A histidine on one strand of the target, a putative acetyltransferase from Devosia, sat where the CDR2 loop and framework of a nanobody binder both met the surface. The site also offered helical tyrosines and several acidic side chains.

Target sequence: MSDSEILVRHARSSDSADIKALLDRSWRTHWAPHLDMGAWARYEAARPVEAYVDVYLGAMMVAERGGVVVGMYHLDDGMLHAIHVDSWAIGTGVGTVMMKEAERAGARRLDVRAFNARARAFYASRGWVEIDEHEDTEMGTPVRSIIMERL

Starting nanobody: EVQLVESGGGLVQPGGSLRLSCAASGRTSSIGYMAWFRQAPGQEREFVAGIKWIRIEMLYADSVRGRFTNSRDNSKNTLYLQMNSLRAEDTAVYYCAAIRLGRRVYGEDSGTYDYWGQGTLVTVSS

Modelled complex:
């Protein structure tokens, strides 16, 4: 079987369900283990992924491999609001392709949870610098977050 | 500093819709979270809806969930509140508020907010 190229393109209305599922898996895999049971309950009740995608789908980009959505990012006026690789596709180059595309398009600022050591190392390896740390919440649970910028 | 200016308030019938805007100016890159509060006569300000800006998370008071939609447009530095299915109890002065990035915890407590607009009146009446 031939290797599939990673294609980065604008999200379409038909991608909505796939993006929602991808973001839900990302949250449950990478954020939820660091949070309390109250955060899980609030997440299930509020359905924040659906609310986010329903408003911002038209501003999202997707990474596609072999007809399958494997990643997404959301960039607006230099702010990288989100960048996610589907959990089963991590370590396959998707994140690097999307991040390179976002950087070329002007991404200069992002926020990353302090507990996400892998993402912090990845951004640092691309020349992003941690410039500030602040308190935040994730579904009501206190967390630390870090602002990173690309100079 | 940051200045916030609300607009879009007015008189509307029950079941109607209204869209509020909050234009931000000044050092807007220092904003980490924005919210709408409202205050009816004789009441304390109450949280309506919030949006975290860098990591977008949209939060709503239970009384407005499903009826109101919060959003922000970075290029216009403007926060919006789309209010649908309006009821008499939604009558209030609506305020836009913002919190600076820093060591503060996000909250529904009006006392944690650094910047406030002057308010815009929404009246829902037959």
């Amino acid at each position: 079987m031939s290797d599939s190229e990673i294609l980065v393109r604008h999200a379409r209305s038909s991608d909505s369900a796939d993006i929602k599922a991808l973001l839900d898996r990302s949250w449950r895999t990478h954020w939820a283990p660091h949070l309390d049971m109250g955060a899980w309950a609030r997440y299930e009740a509020a359905r924040p992924v659906e609310a986010y995608v329903d408003v911002y789908l038209g501003a999202m980009m997707v990474a596609e491999r072999g007809g399958v959505v494997v990643g997404m990012y959301h960039l607006d006026d230099g702010m990288l609001h989100a960048i996610h690789v589907d959990s089963w596709a991590i370590g396959t180059g998707v994140g690097t392709v999307m991040m390179k595309e976002a950087e070329r398009a002007g991404a200069r600022r992002l926020d990353v949870r302090a507990f996400n050591a892998r993402a912090r190392a990845f951004y640092a390896s691309r020349g992003w610098v941690e410039i500030d740390e602040h308190e935040d919440t994730e579904m009501g649970t206190p967390v630390r977050s870090i602002i990173m910028e690309r100079l | 500093e940051v200045q916030l200016v609300e607009s879009g308030g007015g008189l509307v019938q029950p079941g109607g819709s209204l869209r509020l805007s909050c234009a931000a100016s000044g050092r807007t890159s220092s904003i980490g979270y924005m919210a709408w509060f409202r205050q009816a006569p004789g009441q304390e300000r109450e949280f309506v809806a919030g949006i975290k800006w860098i990591r977008i998370e949209m939060l709503y008071a239970d009384s407005v969930r499903g009826r109101f939609t919060n959003s922000r447009d970075n290029s216009k530095n403007t926060l919006y509140l789309q209010m649908n299915s309006l009821r008499a109890e939604d009558t209030a002065v609506y305020y836009c508020a913002a919190i600076r990035l820093g060591r503060r915890v996000y909250g529904e407590d009006s006392g944690t907010y650094d910047y406030w607009g002057q308010g815009t009146l929404v009246t829902v009446s037959s």

Nothing was measured at the bench: every structure and outcome was a computed prediction. Numbering runs sequentially along each chain, following no antibody scheme. Each variant was made from the best design so far, the incumbent.

## Variant 1: position 55

Binder arginine 55 was changed to isoleucine. The arginine had rested against target Trp31 and, despite nearby Arg113, held Asp111 by a salt bridge and a hydrogen bond to its backbone. The prediction read as a large loss for binding. No reliable pose emerged, plausibly because isoleucine cannot replace those polar links.

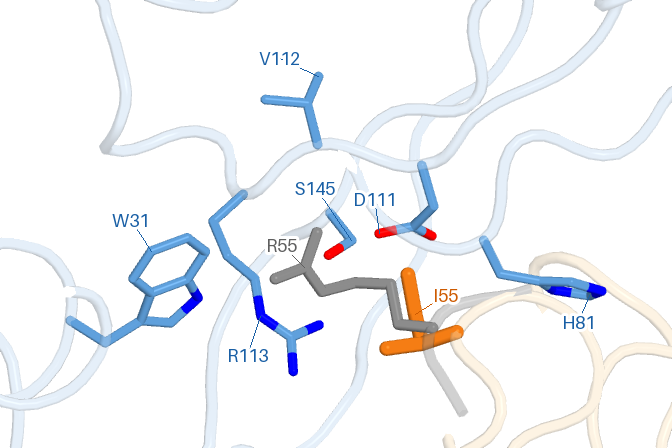
Arginine 55 to isoleucine, overlaid on the earlier pose, with the old side chain gray, the new orange, and target residues including Trp31, Asp111 and Arg113 blue. Dashes in these pictures mark polar contacts in a single prediction; a bond that most other predictions lack is treated as absent in the text.

## Variant 2: position 104

Binder arginine 104, which grazed target Glu135, became leucine. Introduced into the incumbent, this produced essentially no change in predicted binding and was not kept. Leucine only brushed target Glu135, Asp136 and Thr137, suggesting a peripheral position.

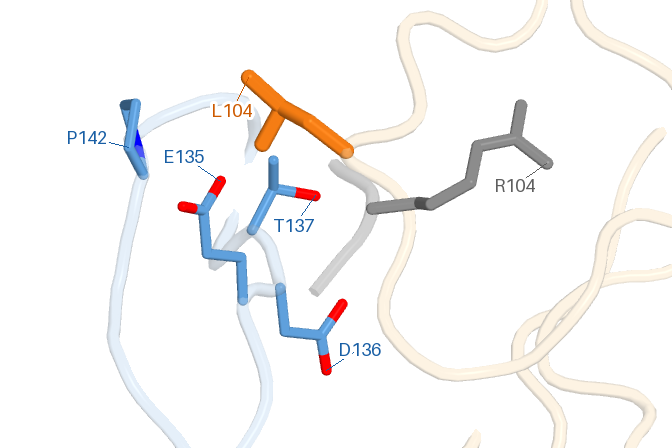
Arginine 104 to leucine beside target Glu135, Asp136 and Thr137.

## Variant 3: positions 53, 56, 104

The binder's tryptophan 53 went to tyrosine, isoleucine 56 to threonine and arginine 104 to glycine. Ile56 had nestled against target Tyr52, Tyr56 and His81, while the others made glancing contacts. The mutant was expected to bind far less avidly than the incumbent. It could not be placed with confidence, and lost hydrophobic packing was one possible cause.

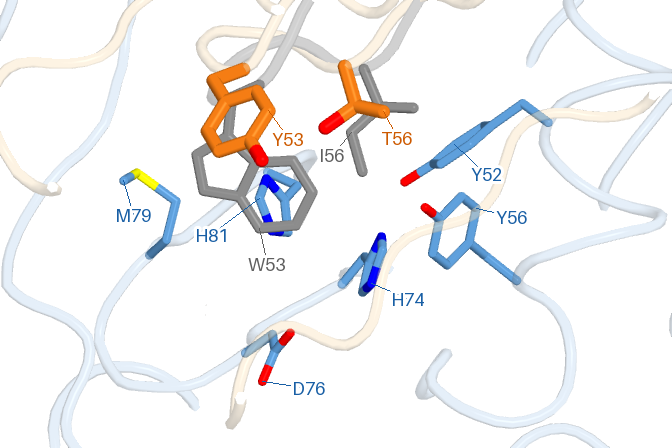
Isoleucine 56 to threonine and tryptophan 53 to tyrosine, overlaid on the earlier pose near target Tyr52, Tyr56 and His81.

## Variant 4: positions 52, 101, 102

Binder lysine 52 changed to arginine, leucine 101 to valine and glycine 102 to serine. Lys52 had bonded to target Asp136 and Thr137, Leu101 had leaned on His134 and Ile147, and Gly102 had skimmed His134 and Glu135. Against the incumbent, this was predicted to be a much poorer binder. No dependable pose remained to show which change mattered.

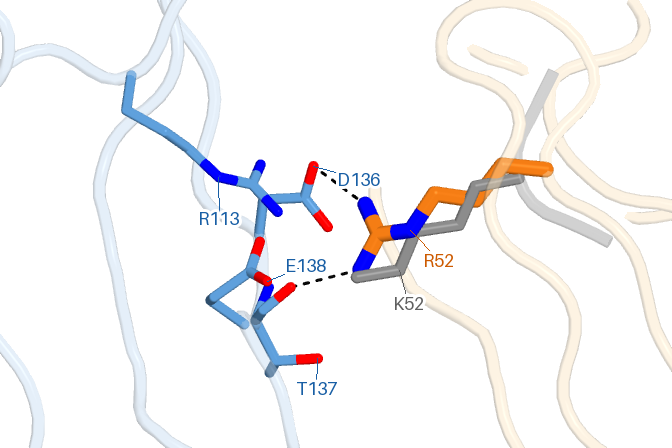
Lysine 52 to arginine near target Arg113, Asp136 and Thr137.

## Variant 5: positions 53, 102

Binder tryptophan 53, lightly touching target His81, went to leucine, and glycine 102, beside target His134 and Glu135, to serine. The computed result was a loss for binding. The nanobody shifted, setting Leu53 against target Tyr56 and hydrogen-bonding Ser102 to target Asp77. These contacts apparently did not make up for the original arrangement.

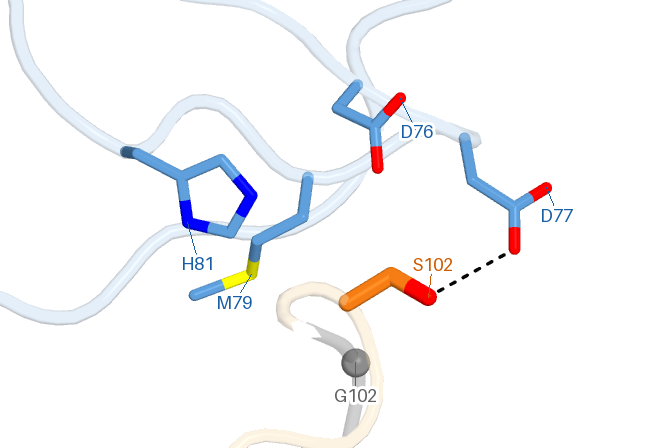
Glycine 102 to serine near target Asp76 and Asp77, with the old binder overlaid on the new pose.

## Variant 6: position 58

Binder methionine 58, lying against target Ala51, Tyr52 and Val55, became isoleucine. In the incumbent, this produced a gain in predicted binding and was carried forward. Ile58 kept target Ala51 and Val55 but traded Tyr52 for Tyr56. A stiffer, branched side chain may fit this helical surface better.

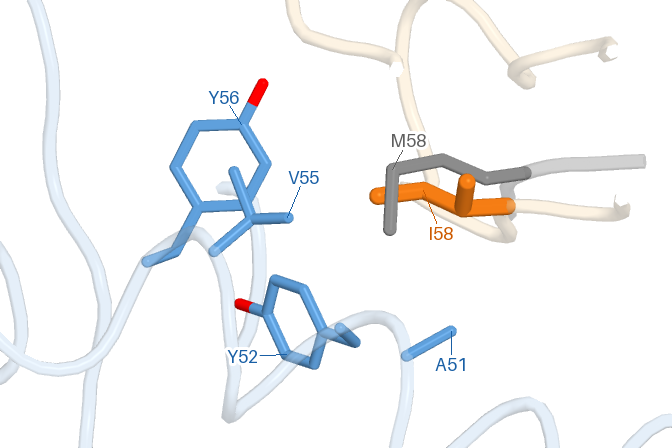
Methionine 58 to isoleucine among target Ala51, Tyr52, Val55 and Tyr56.

## Variant 7: positions 55, 101

Binder arginine 55 went to glutamate and leucine 101 to phenylalanine. The arginine had contacted target Trp31, Asp111 and Arg113, and the leucine His134. The mutant was modelled as binding far less avidly. In an altered pose, Glu55 merely brushed target Pro48 and Tyr52, while Phe101 lay on Met79 and His81. Repulsion between Glu55 and target Asp111 may have contributed.

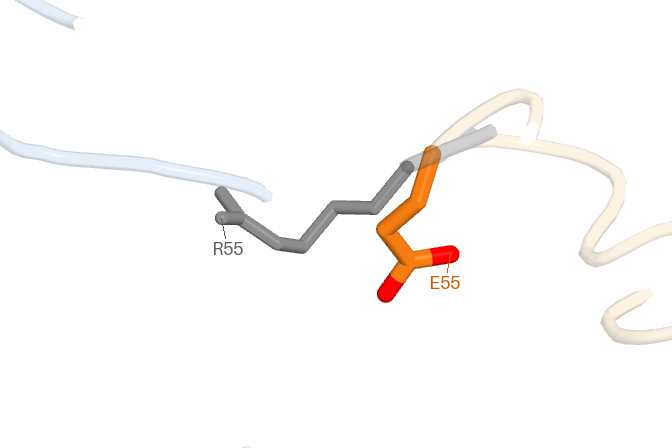
Arginine 55 to glutamate, with the old binder overlaid on the new pose and no target residue near enough to draw.

## Variant 8: positions 58, 101

Binder isoleucine 58, on target Ala51, Val55 and Tyr56, reverted to methionine, and leucine 101, on target His134, went to arginine. The pair was predicted to leave a poorer binder. Met58 resumed its former contacts, Arg101 reached target Ile147 near the like-charged Arg109, and binder Asn74 gained hydrogen bonds to target Asp76. Undoing the earlier gain could explain the loss, perhaps aided by charge repulsion.

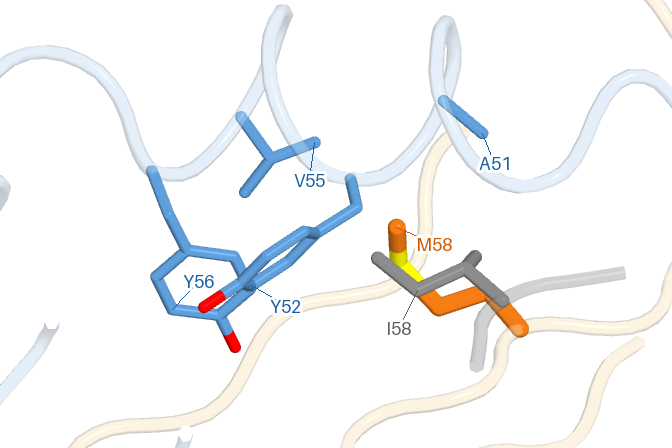
Isoleucine 58 to methionine among target Ala51, Tyr52, Val55 and Tyr56.

## Variant 9: positions 56, 58, 102

Binder isoleucine 56 changed to threonine, isoleucine 58 to phenylalanine and glycine 102 to leucine. The isoleucines had covered the patch around target Tyr56, while the glycine made little contact. By prediction, this was a heavy loss for binding. No trustworthy pose resulted. The threonine shared with variant 3 was a suspect, though neither variant isolated it.

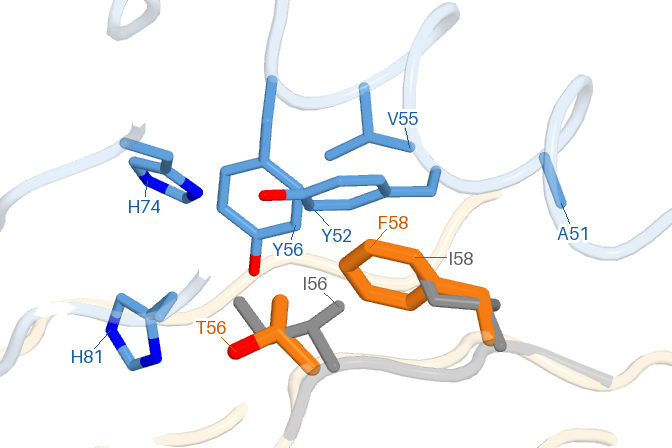
Isoleucine 56 to threonine and isoleucine 58 to phenylalanine, overlaid on the earlier pose near target Tyr52, Val55 and Tyr56.

## Variant 10: positions 54, 103

Binder isoleucine 54 went to arginine and arginine 103 to serine. Ile54 had touched target Met79 and Asp111, its backbone hydrogen-bonded to His81; Arg103 had no steady partner. Together the changes produced a gain in predicted binding, and both entered the incumbent. Arg54 retained those contacts and added a salt bridge to target Asp111, Ser103 grazed Glu135 and Asp136, and binder Arg55 left target Trp31. The salt bridge was a plausible cause, but the changes were not tested separately.

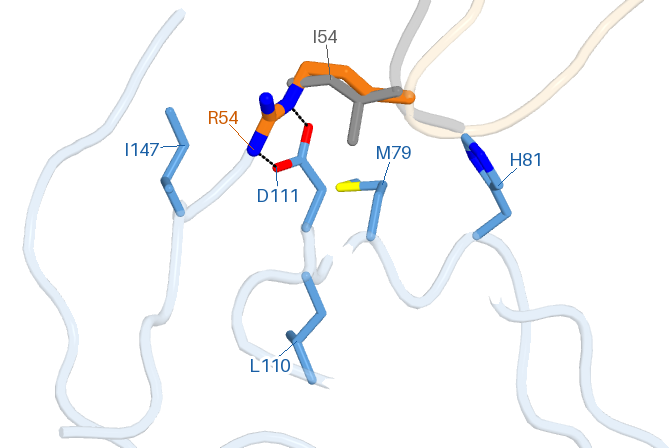
Isoleucine 54 to arginine near target Met79, His81 and Asp111.

## Variant 11: positions 55, 56, 106

Binder arginine 55 changed to leucine, isoleucine 56 to tyrosine and tyrosine 106 to tryptophan. Arg55 had lain near target Arg113, Ile56 against Tyr52, Tyr56 and His81, and Tyr106 just within reach of Thr137. The mutant was expected to bind much less avidly. Its placement was uncertain; crowding at binder position 56 or removal of the arginine might have been responsible.

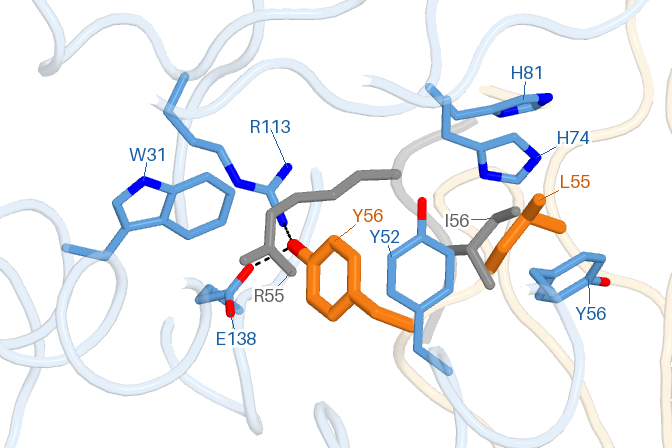
Isoleucine 56 to tyrosine and arginine 55 to leucine near target Trp31, Tyr52, Tyr56 and Arg113.

## Variant 12: positions 54, 55

Binder arginine 54, salt-bridged to target Asp111, went to aspartate, and arginine 55, near target Arg113, to isoleucine. Against the incumbent, the prediction was a far poorer binder. No convincing pose formed, consistent with putting an acid opposite Asp111, although Ile55 alone had already been damaging in variant 1.

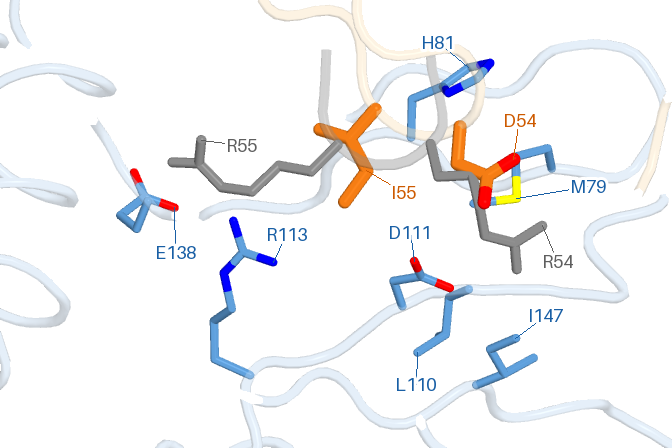
Arginine 54 to aspartate and arginine 55 to isoleucine, overlaid on the earlier pose near target Asp111 and Arg113.

## Variant 13: positions 51, 55, 58

Binder isoleucine 51 changed to leucine, arginine 55 to serine and isoleucine 58 to valine. Both isoleucines had touched target Tyr56, and the arginine had neighboured Arg113. The modelled outcome was a large loss for binding, with no settled pose. Replacing Arg55 had again accompanied a loss, although its sparse contacts in this incumbent did not explain why.

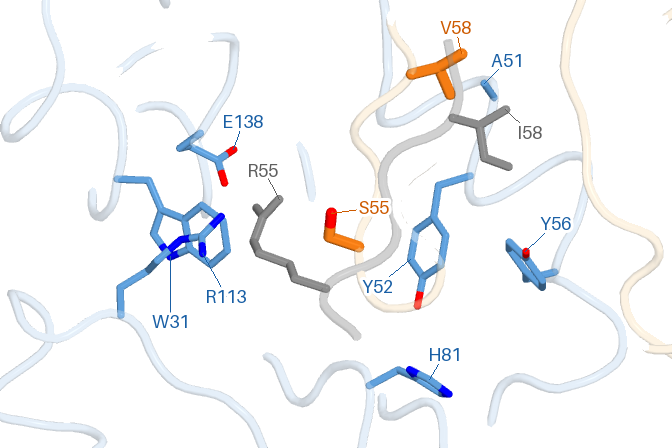
Arginine 55 to serine and isoleucine 58 to valine near target Trp31, Ala51, Tyr56 and Arg113.

## Variant 14: position 56

Binder isoleucine 56, seated against target Tyr52, Tyr56 and His81, went to threonine alone. Introduced into the incumbent, it produced a steep drop in predicted binding. Thr56 kept only target Tyr52, binder Ile51 lost target Tyr56, and the Arg54 backbone lost its bond to target His81. New contacts from binder Arg55 to target Arg113 and binder Arg72 to His81 did not compensate. A smaller, polar side chain probably underfilled this aromatic patch and loosened its neighbours.

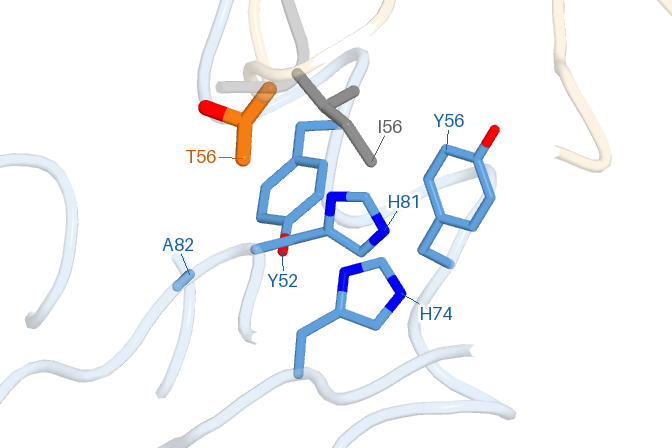
Isoleucine 56 to threonine among target Tyr52, Tyr56 and His81.

## Variant 15: position 52

Binder lysine 52 changed to leucine. The lysine had made a salt bridge to target Asp136 and hydrogen bonds to the side chain and backbone of Thr137. The mutant was predicted to bind far less avidly. It found no reliable pose, suggesting that the lysine's amino group anchored the loop.

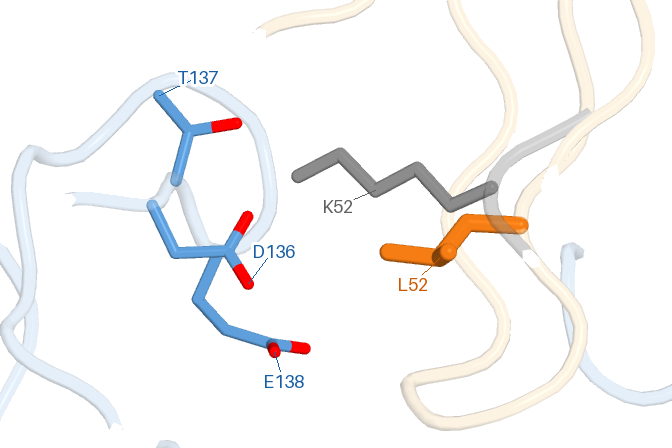
Lysine 52 to leucine beside target Asp136, Thr137 and Glu138.

## Variant 16: positions 32, 33, 100

Binder glycine 32 went to asparagine, tyrosine 33 to threonine and arginine 100 to proline. None had steadily touched the target. The set was predicted to make a better binder and became the incumbent. Of the new residues only Asn32 reached the target, grazing Asp136. Elsewhere, binder Arg55 settled against target Arg113, binder Tyr106 met target Arg42, and binder Lys52 was no longer close to Arg113. An indirect effect on loop shape seemed possible, with no single change identifiable as the cause.

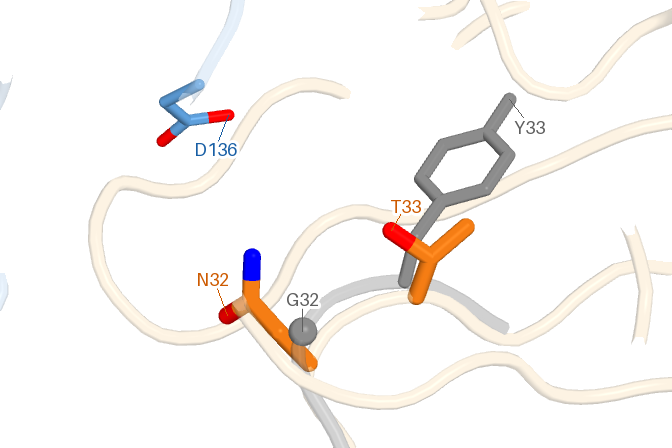
Glycine 32 to asparagine and tyrosine 33 to threonine, with target Asp136.

## Variant 17: positions 52, 55, 56

Binder lysine 52 changed to leucine, arginine 55 to lysine and isoleucine 56 to leucine. On the target, Lys52 had held Asp136 and Thr137, Arg55 had met Asp111 and Arg113, and Ile56 had filled the aromatic patch. The prediction amounted to a large loss for binding, without a credible pose. Leu52 alone could have accounted for it, so the two conservative changes could not be judged.

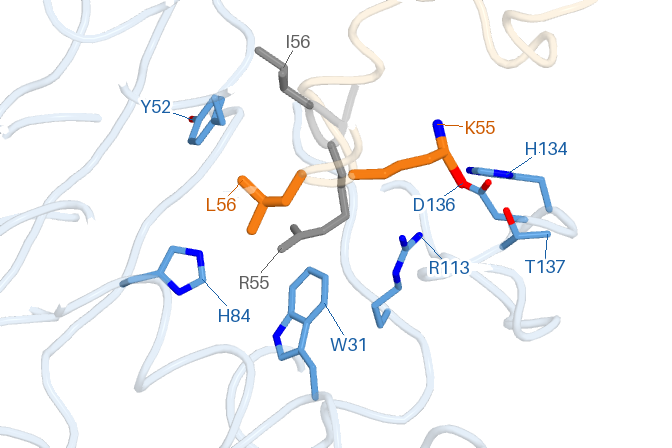
Arginine 55 to lysine and isoleucine 56 to leucine near target Trp31, Tyr52 and Arg113.

## The resulting design

Variant 16 was the best overall, with a confidently modelled interface and far better predicted binding than the start. It carried Asn32, Thr33, Arg54, Ile58, Pro100 and Ser103.

Final sequence: EVQLVESGGGLVQPGGSLRLSCAASGRTSSINTMAWFRQAPGQEREFVAGIKWRRIEILYADSVRGRFTNSRDNSKNTLYLQMNSLRAEDTAVYYCAAIPLGSRVYGEDSGTYDYWGQGTLVTVSS

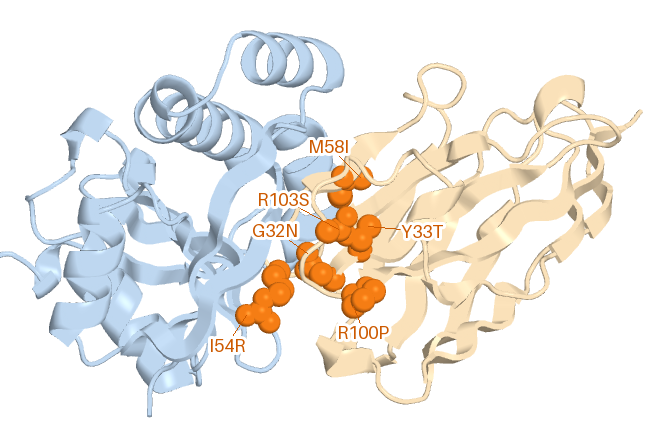
The final complex, with the target pale blue, the binder pale orange and side chains differing from the start as orange spheres.

The predictions favored an interface carried by CDR2. Branched hydrophobic side chains suited the helical patch, with binder Ile56 against target Tyr52, Tyr56 and neighbouring His81, and binder Ile58 against target Ala51, Val55 and Tyr56. Basic side chains suited the acidic strands, with binder Lys52 at target Asp136 and Thr137, and binder Arg55 and probably Arg54 at target Asp111.

Binder position 104 tolerated leucine, and the changes at 32, 33 and 100 were favored as a group. The clearest things to avoid were a small polar residue at 56 and aliphatic replacements for Lys52 or Arg55. Acids at 54 or 55 also looked unfavorable, though they were tried only alongside other changes.